Substitutions in a nanobody against a SpoIIAA-like protein

The target is a SpoIIAA-like protein from Aliiroseovarius: MYTATYFDDQKFLLIRCSAHARFASLTARIAEWVIAIDAPRGRRVLVDLRQLRTIDRPNEGPAEYVQMQRKLLRDYPAASKLALLAPRPEIFVLARIFEQSAQDHVPTEIDVFRNGADALAFLGVAAEDVDDFVRSLGDGRRLD

The starting nanobody, numbered sequentially along its chain, is: EVQLVESGGGLVQAGGSLRLSCVASGINVSINLLAWYRQPPGNERDWVATIYGGLRIYADSVKGRFTVSRDNAKNTLYLQMNSLEPEDTATYYCWDLDHGIWGQGTLVTVSS

A model of the two together, with the target as the first chain:
Amino acid sequence: MYTATYFDDQKFLLIRCSAHARFASLTARIAEWVIAIDAPRGRRVLVDLRQLRTIDRPNEGPAEYVQMQRKLLRDYPAASKLALLAPRPEIFVLARIFEQSAQDHVPTEIDVFRNGADALAFLGVAAEDVDDFVRSLGDGRRLD
Amino acid sequence: EVQLVESGGGLVQAGGSLRLSCVASGINVSINLLAWYRQPPGNERDWVATIYGGLRIYADSVKGRFTVSRDNAKNTLYLQMNSLEPEDTATYYCWDLDHGIWGQGTLVTVSS
């Protein structure tokens, strides 16, 4: 299960998952939430995968999955930054597949990180702990 | 039973080449997600390369030097390692996402 919270003042979208999330549906979820908020340009996205332990396989074969990801990301707004935080080595490779599926097909700068401080730095945030940073943002609005 | 068996490691001088193999059984390399990882001495396992959906994906540290490929008929994943550097010294593992299974690893040592 994914959750999404948008912090309008900071142009910051936080996506988190439970231990059992369908990673294959992540792109569709992001696209849905991005459209729903009608977000301003320059939005920063953190996909927090720290709790993810197991995932369902996509129903599609590998080639079809990659093509589906590209199609869903086509309308993703320009000048956004998206960081995937995936400390577990197994999840890191899935995050890299997501990042490479999108690379050169969207104007969004996407990267994958094993620690929160590096992910936040990529997003232009000087903080060492994700939970402390998110708490400092105050109330956001839920999109899920 | 799912098994992954790596081979092809050894000692090589800097600038040299090696080809690693990961022979899989109980899974299908064309459908299942298999990836190469490495564990340098005294460090955590790091992702190296994978092939998925027509994508050949590499860690920045090996891009341009390593090539991942597969042979579906032999159910085997390969890693061609060129222009090897001492920093490439590690035990190399094949990993299967669907079952959470690692191979036993093959040691690559690059001497200066």
């Amino acid at each position: 299960m994914y959750t999404a919270t948008y912090f309008d003042d900071q142009k910051f979208l936080l996506i988190r998952c439970s231990a059992h999330a369908r990673f294959a549906s992540l792109t569709a979820r992001i696209a849905e939430w991005v459209i729903a908020i009608d977000a301003p340009r320059g939005r920063r996205v953190l996909v927090d995968l720290r709790q993810l332990r197991t995932i369902d396989r996509p129903n599609e074969g590998p080639a079809e999955y990659v093509q589906m990801q590209r199609k869903l990301l086509r309308d993703y707004p320009a000048a956004s930054k998206l960081a995937l935080l995936a400390p577990r080595p197994e999840i890191f490779v899935l995050a890299r597949i997501f990042e490479q599926s999108a690379q050169d097909h969207v104007p969004t700068e996407i990267d994958v990180f094993r620690n929160g401080a590096d992910a936040l730095a990529f997003l232009g945030v000087a903080a060492e702990d994700v939970d402390d940073f998110v708490r400092s943002l105050g109330d956001g609005r839920r999109l899920d | 039973e799912v098994q992954l068996v790596e081979s092809g490691g050894g000692l090589v001088q800097a600038g040299g080449s090696l080809r690693l193999s990961c022979v899989a059984s109980g899974i299908n390399v064309s459908i299942n997600l298999l990836a190469w990882y490495r564990q340098p001495p005294g460090n955590e396992r790091d992702w190296v390369a994978t092939i998925y959906g027509g994508l050949r994906i590499y860690a920045d540290s090996v891009k341009g030097r390593f090539t991942v490929s597969r042979d579906n008929a032999k159910n085997t994943l390969y890693l061609q390692m060129n222009s090897l550097e001492p920093e490439d010294t590690a035990t190399y593992y094949c990993w299967d996402l669907d079952h959470g299974i690692w191979g036993q690893g093959t040691l690559v040592t690059v001497s200066s």

All structures and binding outcomes here are computed predictions, with no measured affinities behind them.

1. What does G53L, in the binder's CDR2, do to the starting design? The variant is expected to be a much weaker binder. Gly53 lies just within reach of the target's Pro62, Ala63 and Val66, and with leucine there the nanobody cannot be placed reliably on the target. A lack of room for a side chain is a plausible cause. The starting sequence remains the working design.

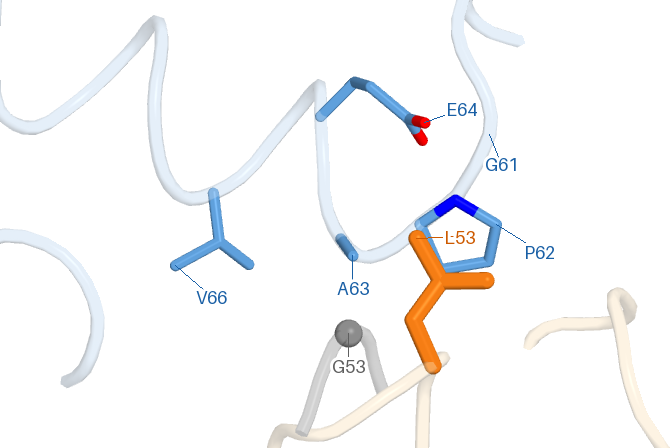
G53L, laid onto the earlier pose near target Pro62, Ala63 and Val66, with the old side chain gray, the new one orange and target residues blue. These views use one predicted model apiece and draw its polar contacts as dashes; the text follows the consensus of the predictions, so the two can differ.

2. How does D98Y, in CDR3, fare? The calculation favors it, and it becomes the working design. Asp98 forms a salt bridge with the target's Arg57. Tyr98 gives up that charge pair but still lies against Arg57, and also reaches Ile55 and Asp56 in the same target loop. A broad ring covering the loop appears to be worth more than the salt bridge.

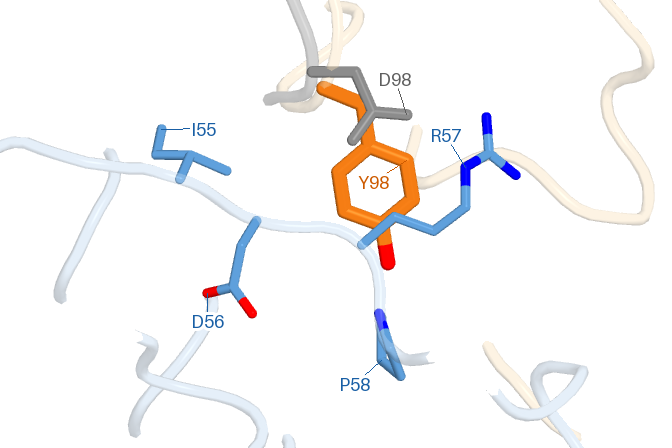
D98Y beside target Ile55, Asp56, Arg57 and Pro58.

3. What follows from L55V, in CDR2? A weaker binder is expected, so leucine stays. The binder's Leu55 spans the target's Val66 and Gln100, whereas valine touches only Val66. Valine is shorter and branches closer to the backbone, which probably makes it a poorer fit across this gap.

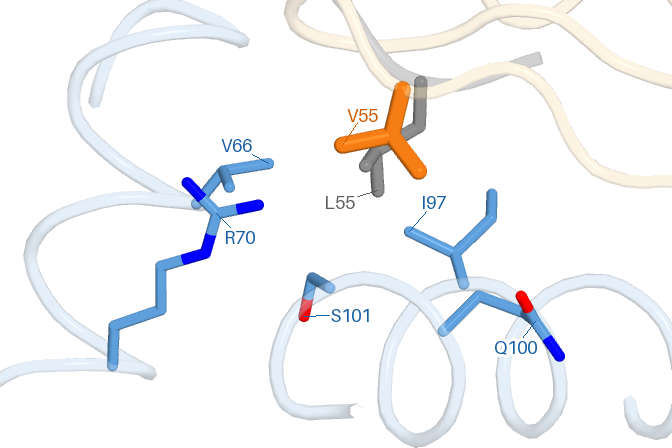
L55V with target Val66, Ile97, Gln100 and Ser101.

4. How does L97W/Y98D, in CDR3, compare with the working design? It is disfavored by the calculation and set aside. The binder's Leu97 rests on target Glu90 and Val93, while Trp97 meets Arg57, Glu90 and Leu94 and hydrogen-bonds to the Glu90 backbone. Asp98 regains its salt bridge but leaves target Ile55 and Asp56. Undoing step 2 could account for the decline, so the tryptophan's own effect is unknown.

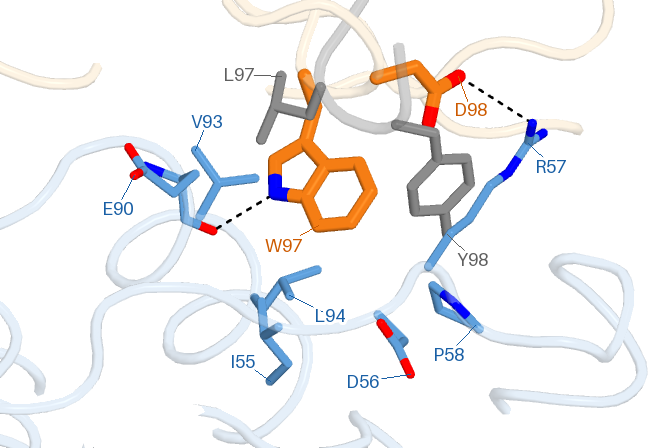
L97W/Y98D among target Ile55, Arg57, Glu90, Val93 and Leu94.

5. What happens with G53N/Y98R, which alters CDR2 and CDR3 together? The calculation strongly disfavors the pair, and neither substitution is kept. Asn53 settles against target Pro62, but Arg98 only grazes the target loop from Ile55 to Arg57 that tyrosine covers. The binder's Leu55 also loses target Gln100. A positive charge next to Arg57, crowding at binder position 53, or both may be responsible.

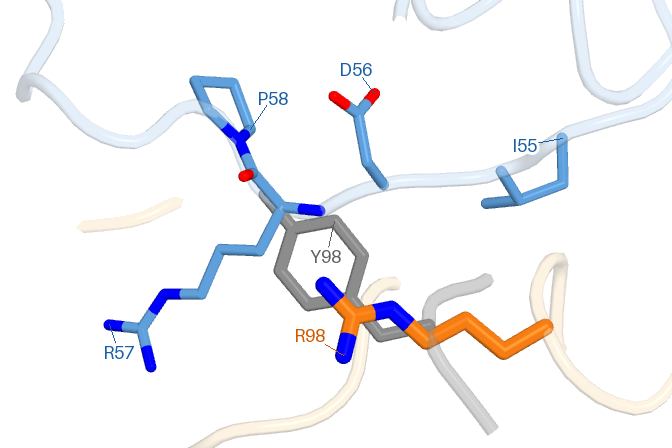
Y98R next to target Ile55, Asp56 and Arg57.

6. What if the two CDR3 neighbors trade side chains, as L97Y/Y98L? This variant is expected to bind much more weakly and is dropped. Tyr97 keeps target Glu90, exchanges Val93 for Ile55 and Leu94, and hydrogen-bonds to the Asp56 backbone. Leu98 retains only a faint touch on target Arg57, and the nanobody shifts on the target. A ring at position 97 does not seem to replace one at 98.

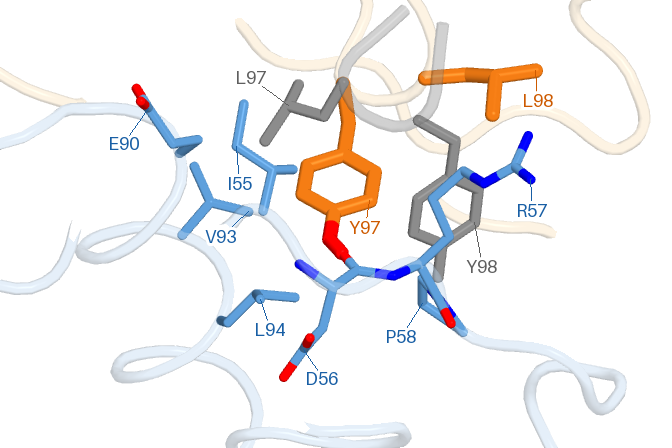
L97Y/Y98L with target Ile55, Asp56, Arg57, Glu90 and Leu94.

7. Where does L97I leave the design? Predicted binding is about the same, and the working design keeps Leu97. Isoleucine holds on to target Val93 while letting go of Glu90. In this setting, either aliphatic shape appears adequate against the target helix.

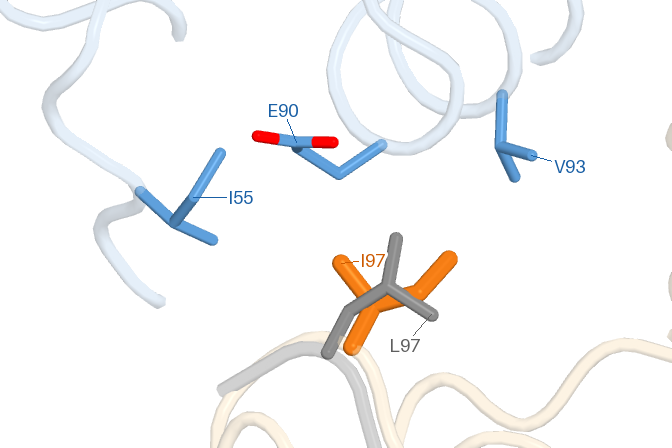
L97I facing target Ile55, Glu90 and Val93.

8. What is the effect of I57K/Y98L? A much weaker binder is expected, so the working design stands. The binder's Ile57, in CDR2, normally sits against target Arg96, Ile97 and Gln100, while Tyr98 covers the loop around target Arg57. The variant has no dependable modelled position, so its contacts cannot be read. Lysine may be repelled by Arg96 and leucine may cover the loop poorly, but the two effects are not separated.

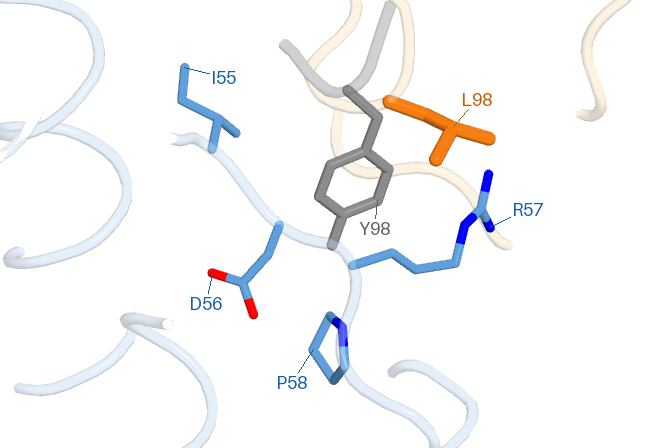
Y98L, laid onto the earlier pose, near target Ile55, Asp56 and Arg57.

9. How does the design respond to Y52W/H99N, in CDR2 and CDR3? It is expected to be a stronger binder, and both substitutions are carried forward. Tyr52 touches target Pro62 and Ile97, whereas Trp52 spreads over Pro58, Gly61, Pro62 and Tyr65, where a target loop runs into a helix. Proline rings and an exposed glycine backbone generally make good partners for a flat indole. His99 only brushes target Arg57, and Asn99 makes no lasting contact. The contacts point toward tryptophan, although this step does not isolate it.

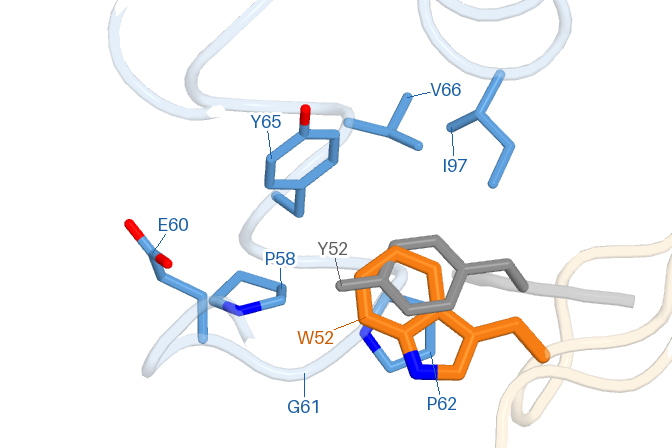
Y52W beside target Pro58, Gly61, Pro62, Tyr65 and Ile97.

10. What comes of I57F/L97H? The pair is strongly disfavored by the calculation and is not adopted. Phe57 keeps target Ile97 and Gln100 but loses Arg96. His97 keeps target Leu94 and gains Ile55, but leaves Glu90 and Val93, and the binder's Trp52 slips off Gly61. Both rings may fit the target helix less well than the aliphatic side chains they replace, though the loss cannot be divided between them.

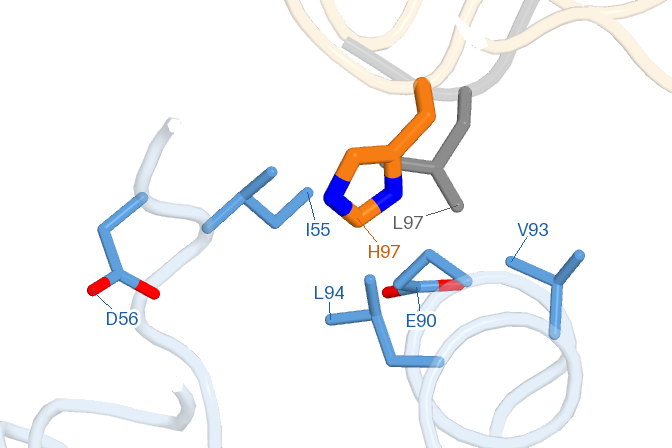
L97H among target Ile55, Glu90, Val93 and Leu94.

11. What does W52Y/Y98D do? It is expected to give a much weaker binder, so Trp52 and Tyr98 stay. Tyr52 keeps target Pro62 and Tyr65 and reaches Arg57 and Ile97, but leaves Pro58 and Gly61. Asp98 makes its salt bridge with target Arg57 in place of tyrosine's packing against Ile55 and Arg57. Both substitutions uncover parts of the same target loop, which may explain the size of the drop.

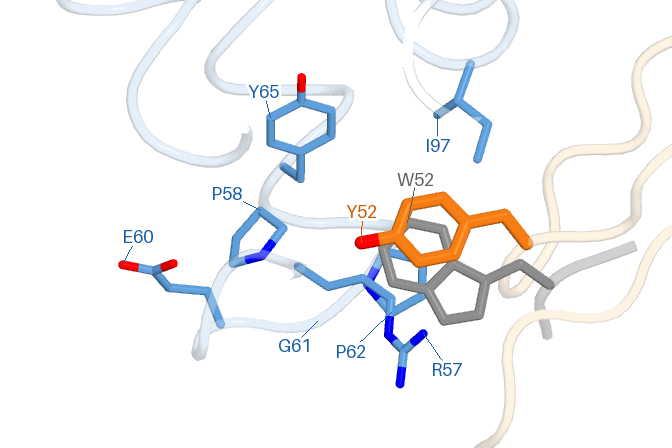
W52Y with target Arg57, Pro58, Gly61, Pro62 and Tyr65.

12. How does L33I/L97I, in CDR1 and CDR3, turn out? Favored by the calculation, it becomes the working design. Ile33 touches target Ile97 just as Leu33 does. The binder's new Ile97 keeps target Glu90, Val93 and Leu94 and adds Ile55. In CDR2, Thr50 and Trp52 now reach target Ile97, and Leu55 reaches target Pro62, suggesting a snugger hydrophobic core. L97I alone makes little difference in step 7, but the surrounding design differs, so neither substitution can claim the gain.

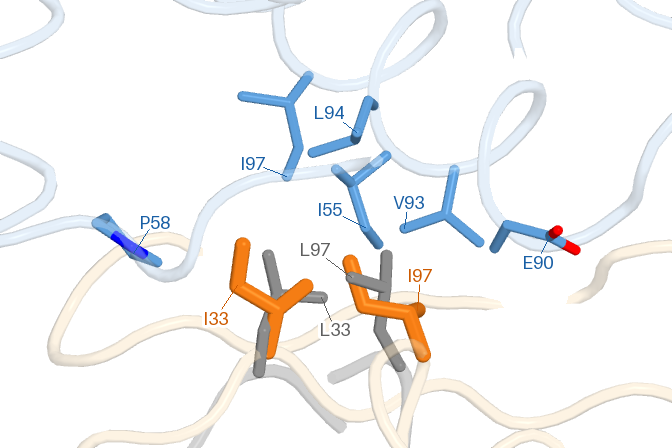
L33I/L97I facing target Ile55, Glu90, Val93, Leu94 and Ile97.

13. What is the result of L55I/I97F? The variant is expected to be a weaker binder and is passed over. Isoleucine at binder position 55 keeps target Pro62 but loses target Ile97. Phe97 trades target Val93 for Arg57, and its neighbor Tyr98 loses target Ile55. Branching near the backbone may limit reach at position 55, as with valine in step 3, and the phenyl ring may disturb Tyr98. Either could contribute.

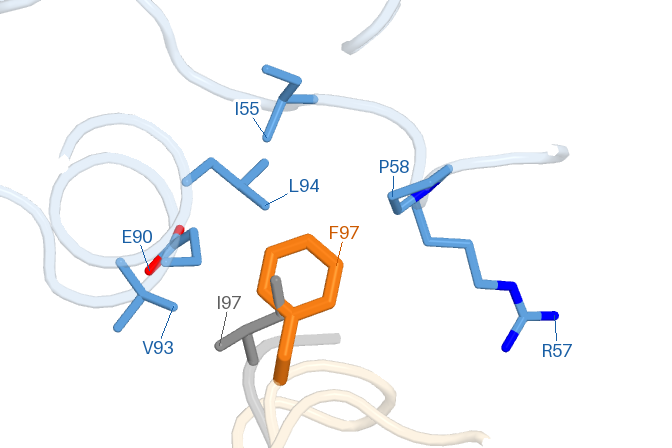
I97F near target Ile55, Arg57, Glu90, Val93 and Leu94.

14. What about W52Y on its own? The calculation strongly disfavors it, and tryptophan is retained. Tyr52 still meets target Pro62 and Ile97 but no longer covers Pro58, Gly61 or Tyr65, and the binder's Leu55 comes away from Pro62. This step isolates position 52, showing that tryptophan matters to the prediction in itself, probably through its wider ring surface.

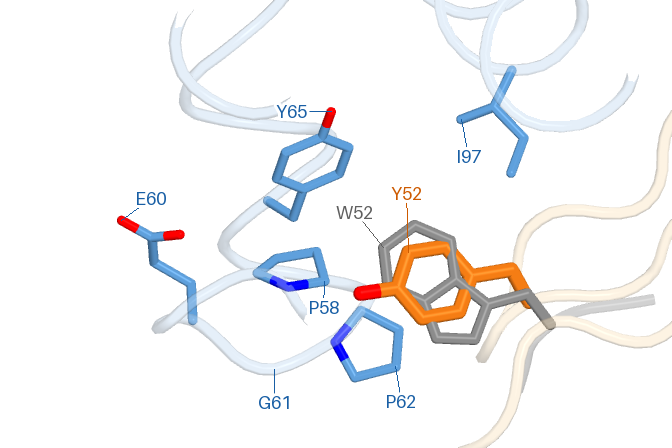
W52Y beside target Pro58, Gly61, Pro62, Tyr65 and Ile97.

15. How does I33P/Y98Q affect the design? Much weaker binding is expected, and the working design is unchanged. Pro33 touches target Arg57 instead of Ile97. Gln98 merely skims target Ile55 and Arg57, whereas tyrosine lies against both and against Pro58. The binder's Leu55 also loses target Pro62 and Ile97. Proline may distort CDR1 and glutamine lacks a ring to cover the loop, but their shares of the loss are unknown.

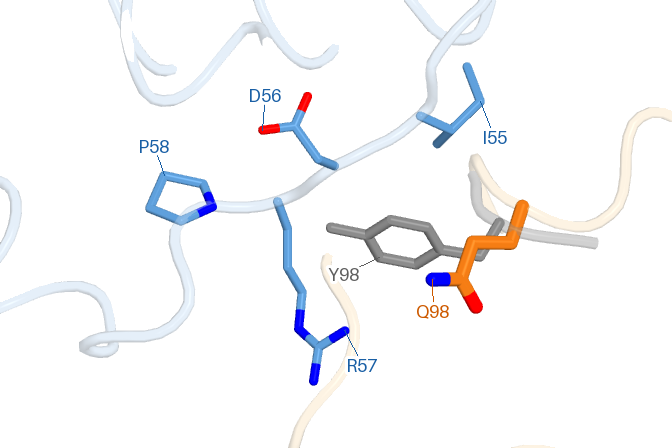
Y98Q next to target Ile55, Asp56, Arg57 and Pro58.

16. Where does W52L lead? It is strongly disfavored by the calculation, so Trp52 remains. Leu52 touches target Pro62, Val66 and Ile97 but, like tyrosine in step 14, misses Pro58, Gly61 and Tyr65. The binder's Thr50 and Leu55 also lose target Ile97. Hydrophobic character alone seems insufficient without the breadth of the indole.

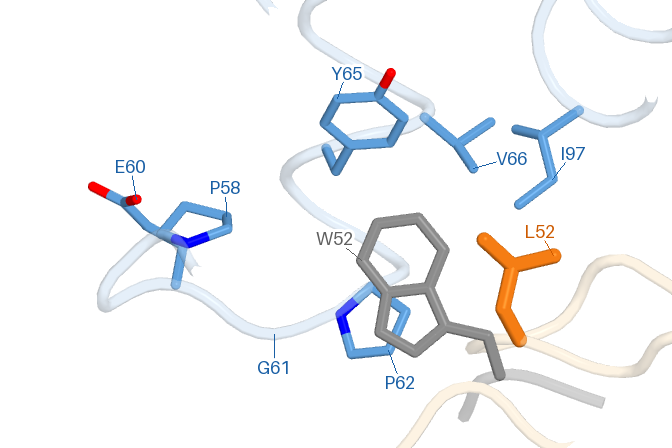
W52L with target Pro58, Gly61, Pro62, Tyr65, Val66 and Ile97.

The best design overall is the one from step 12, which carries L33I/Y52W/L97I/D98Y/H99N. It is expected to be a much stronger binder than the starting nanobody, and its interface is modelled with confidence. Its sequence is: EVQLVESGGGLVQAGGSLRLSCVASGINVSINILAWYRQPPGNERDWVATIWGGLRIYADSVKGRFTVSRDNAKNTLYLQMNSLEPEDTATYYCWDIYNGIWGQGTLVTVSS

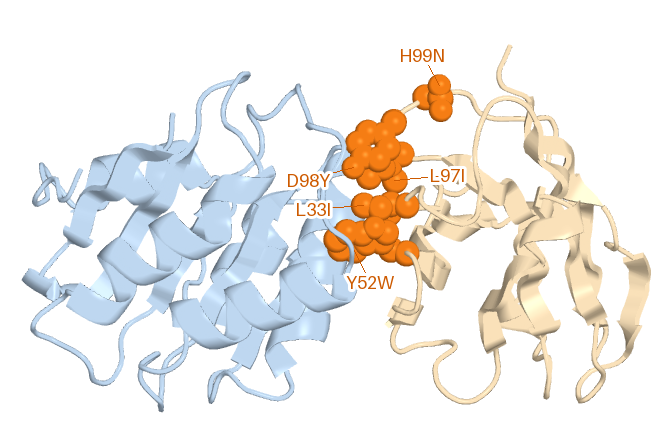
The whole final complex, with the target pale blue, the binder pale orange and the side chains that differ from the start as orange spheres.

Against this target, the predictions favor aromatic side chains over the loop and aliphatic ones along the helix from Pro89 to Ser101. The clearest preferences are tryptophan at binder position 52, covering target Pro58, Gly61, Pro62, Tyr65 and Ile97, and tyrosine at binder position 98, lying on target Ile55, Arg57 and Pro58. Leucine is preferred at binder position 55 and glycine at 53. Isoleucine at binder positions 33, 57 and 97 completes the packing against the helix, although the evidence there comes mostly from paired substitutions, and leucine also serves at 97. The binder's Asn99 is carried along with no demonstrated role.

The nanobody framework supplies further contacts that no step tests. Tyr37 hydrogen-bonds to the backbone of target Pro89, Trp47 rests on target Phe92 and Arg96, and Glu44 and Asp46 form salt bridges with target Arg114.

On the binder, the predictions argue against a smaller side chain at 52, added bulk at 53, valine at 55, and trading the ring at 98 for a salt bridge. Lysine or phenylalanine at 57, proline at 33, isoleucine at 55, aromatic rings at 97, and arginine, leucine or glutamine at 98 appear only in disfavored pairs, so the case against each is less certain. Overall, the calculation favors broad, well-fitted packing here over an added hydrogen bond or charge pair.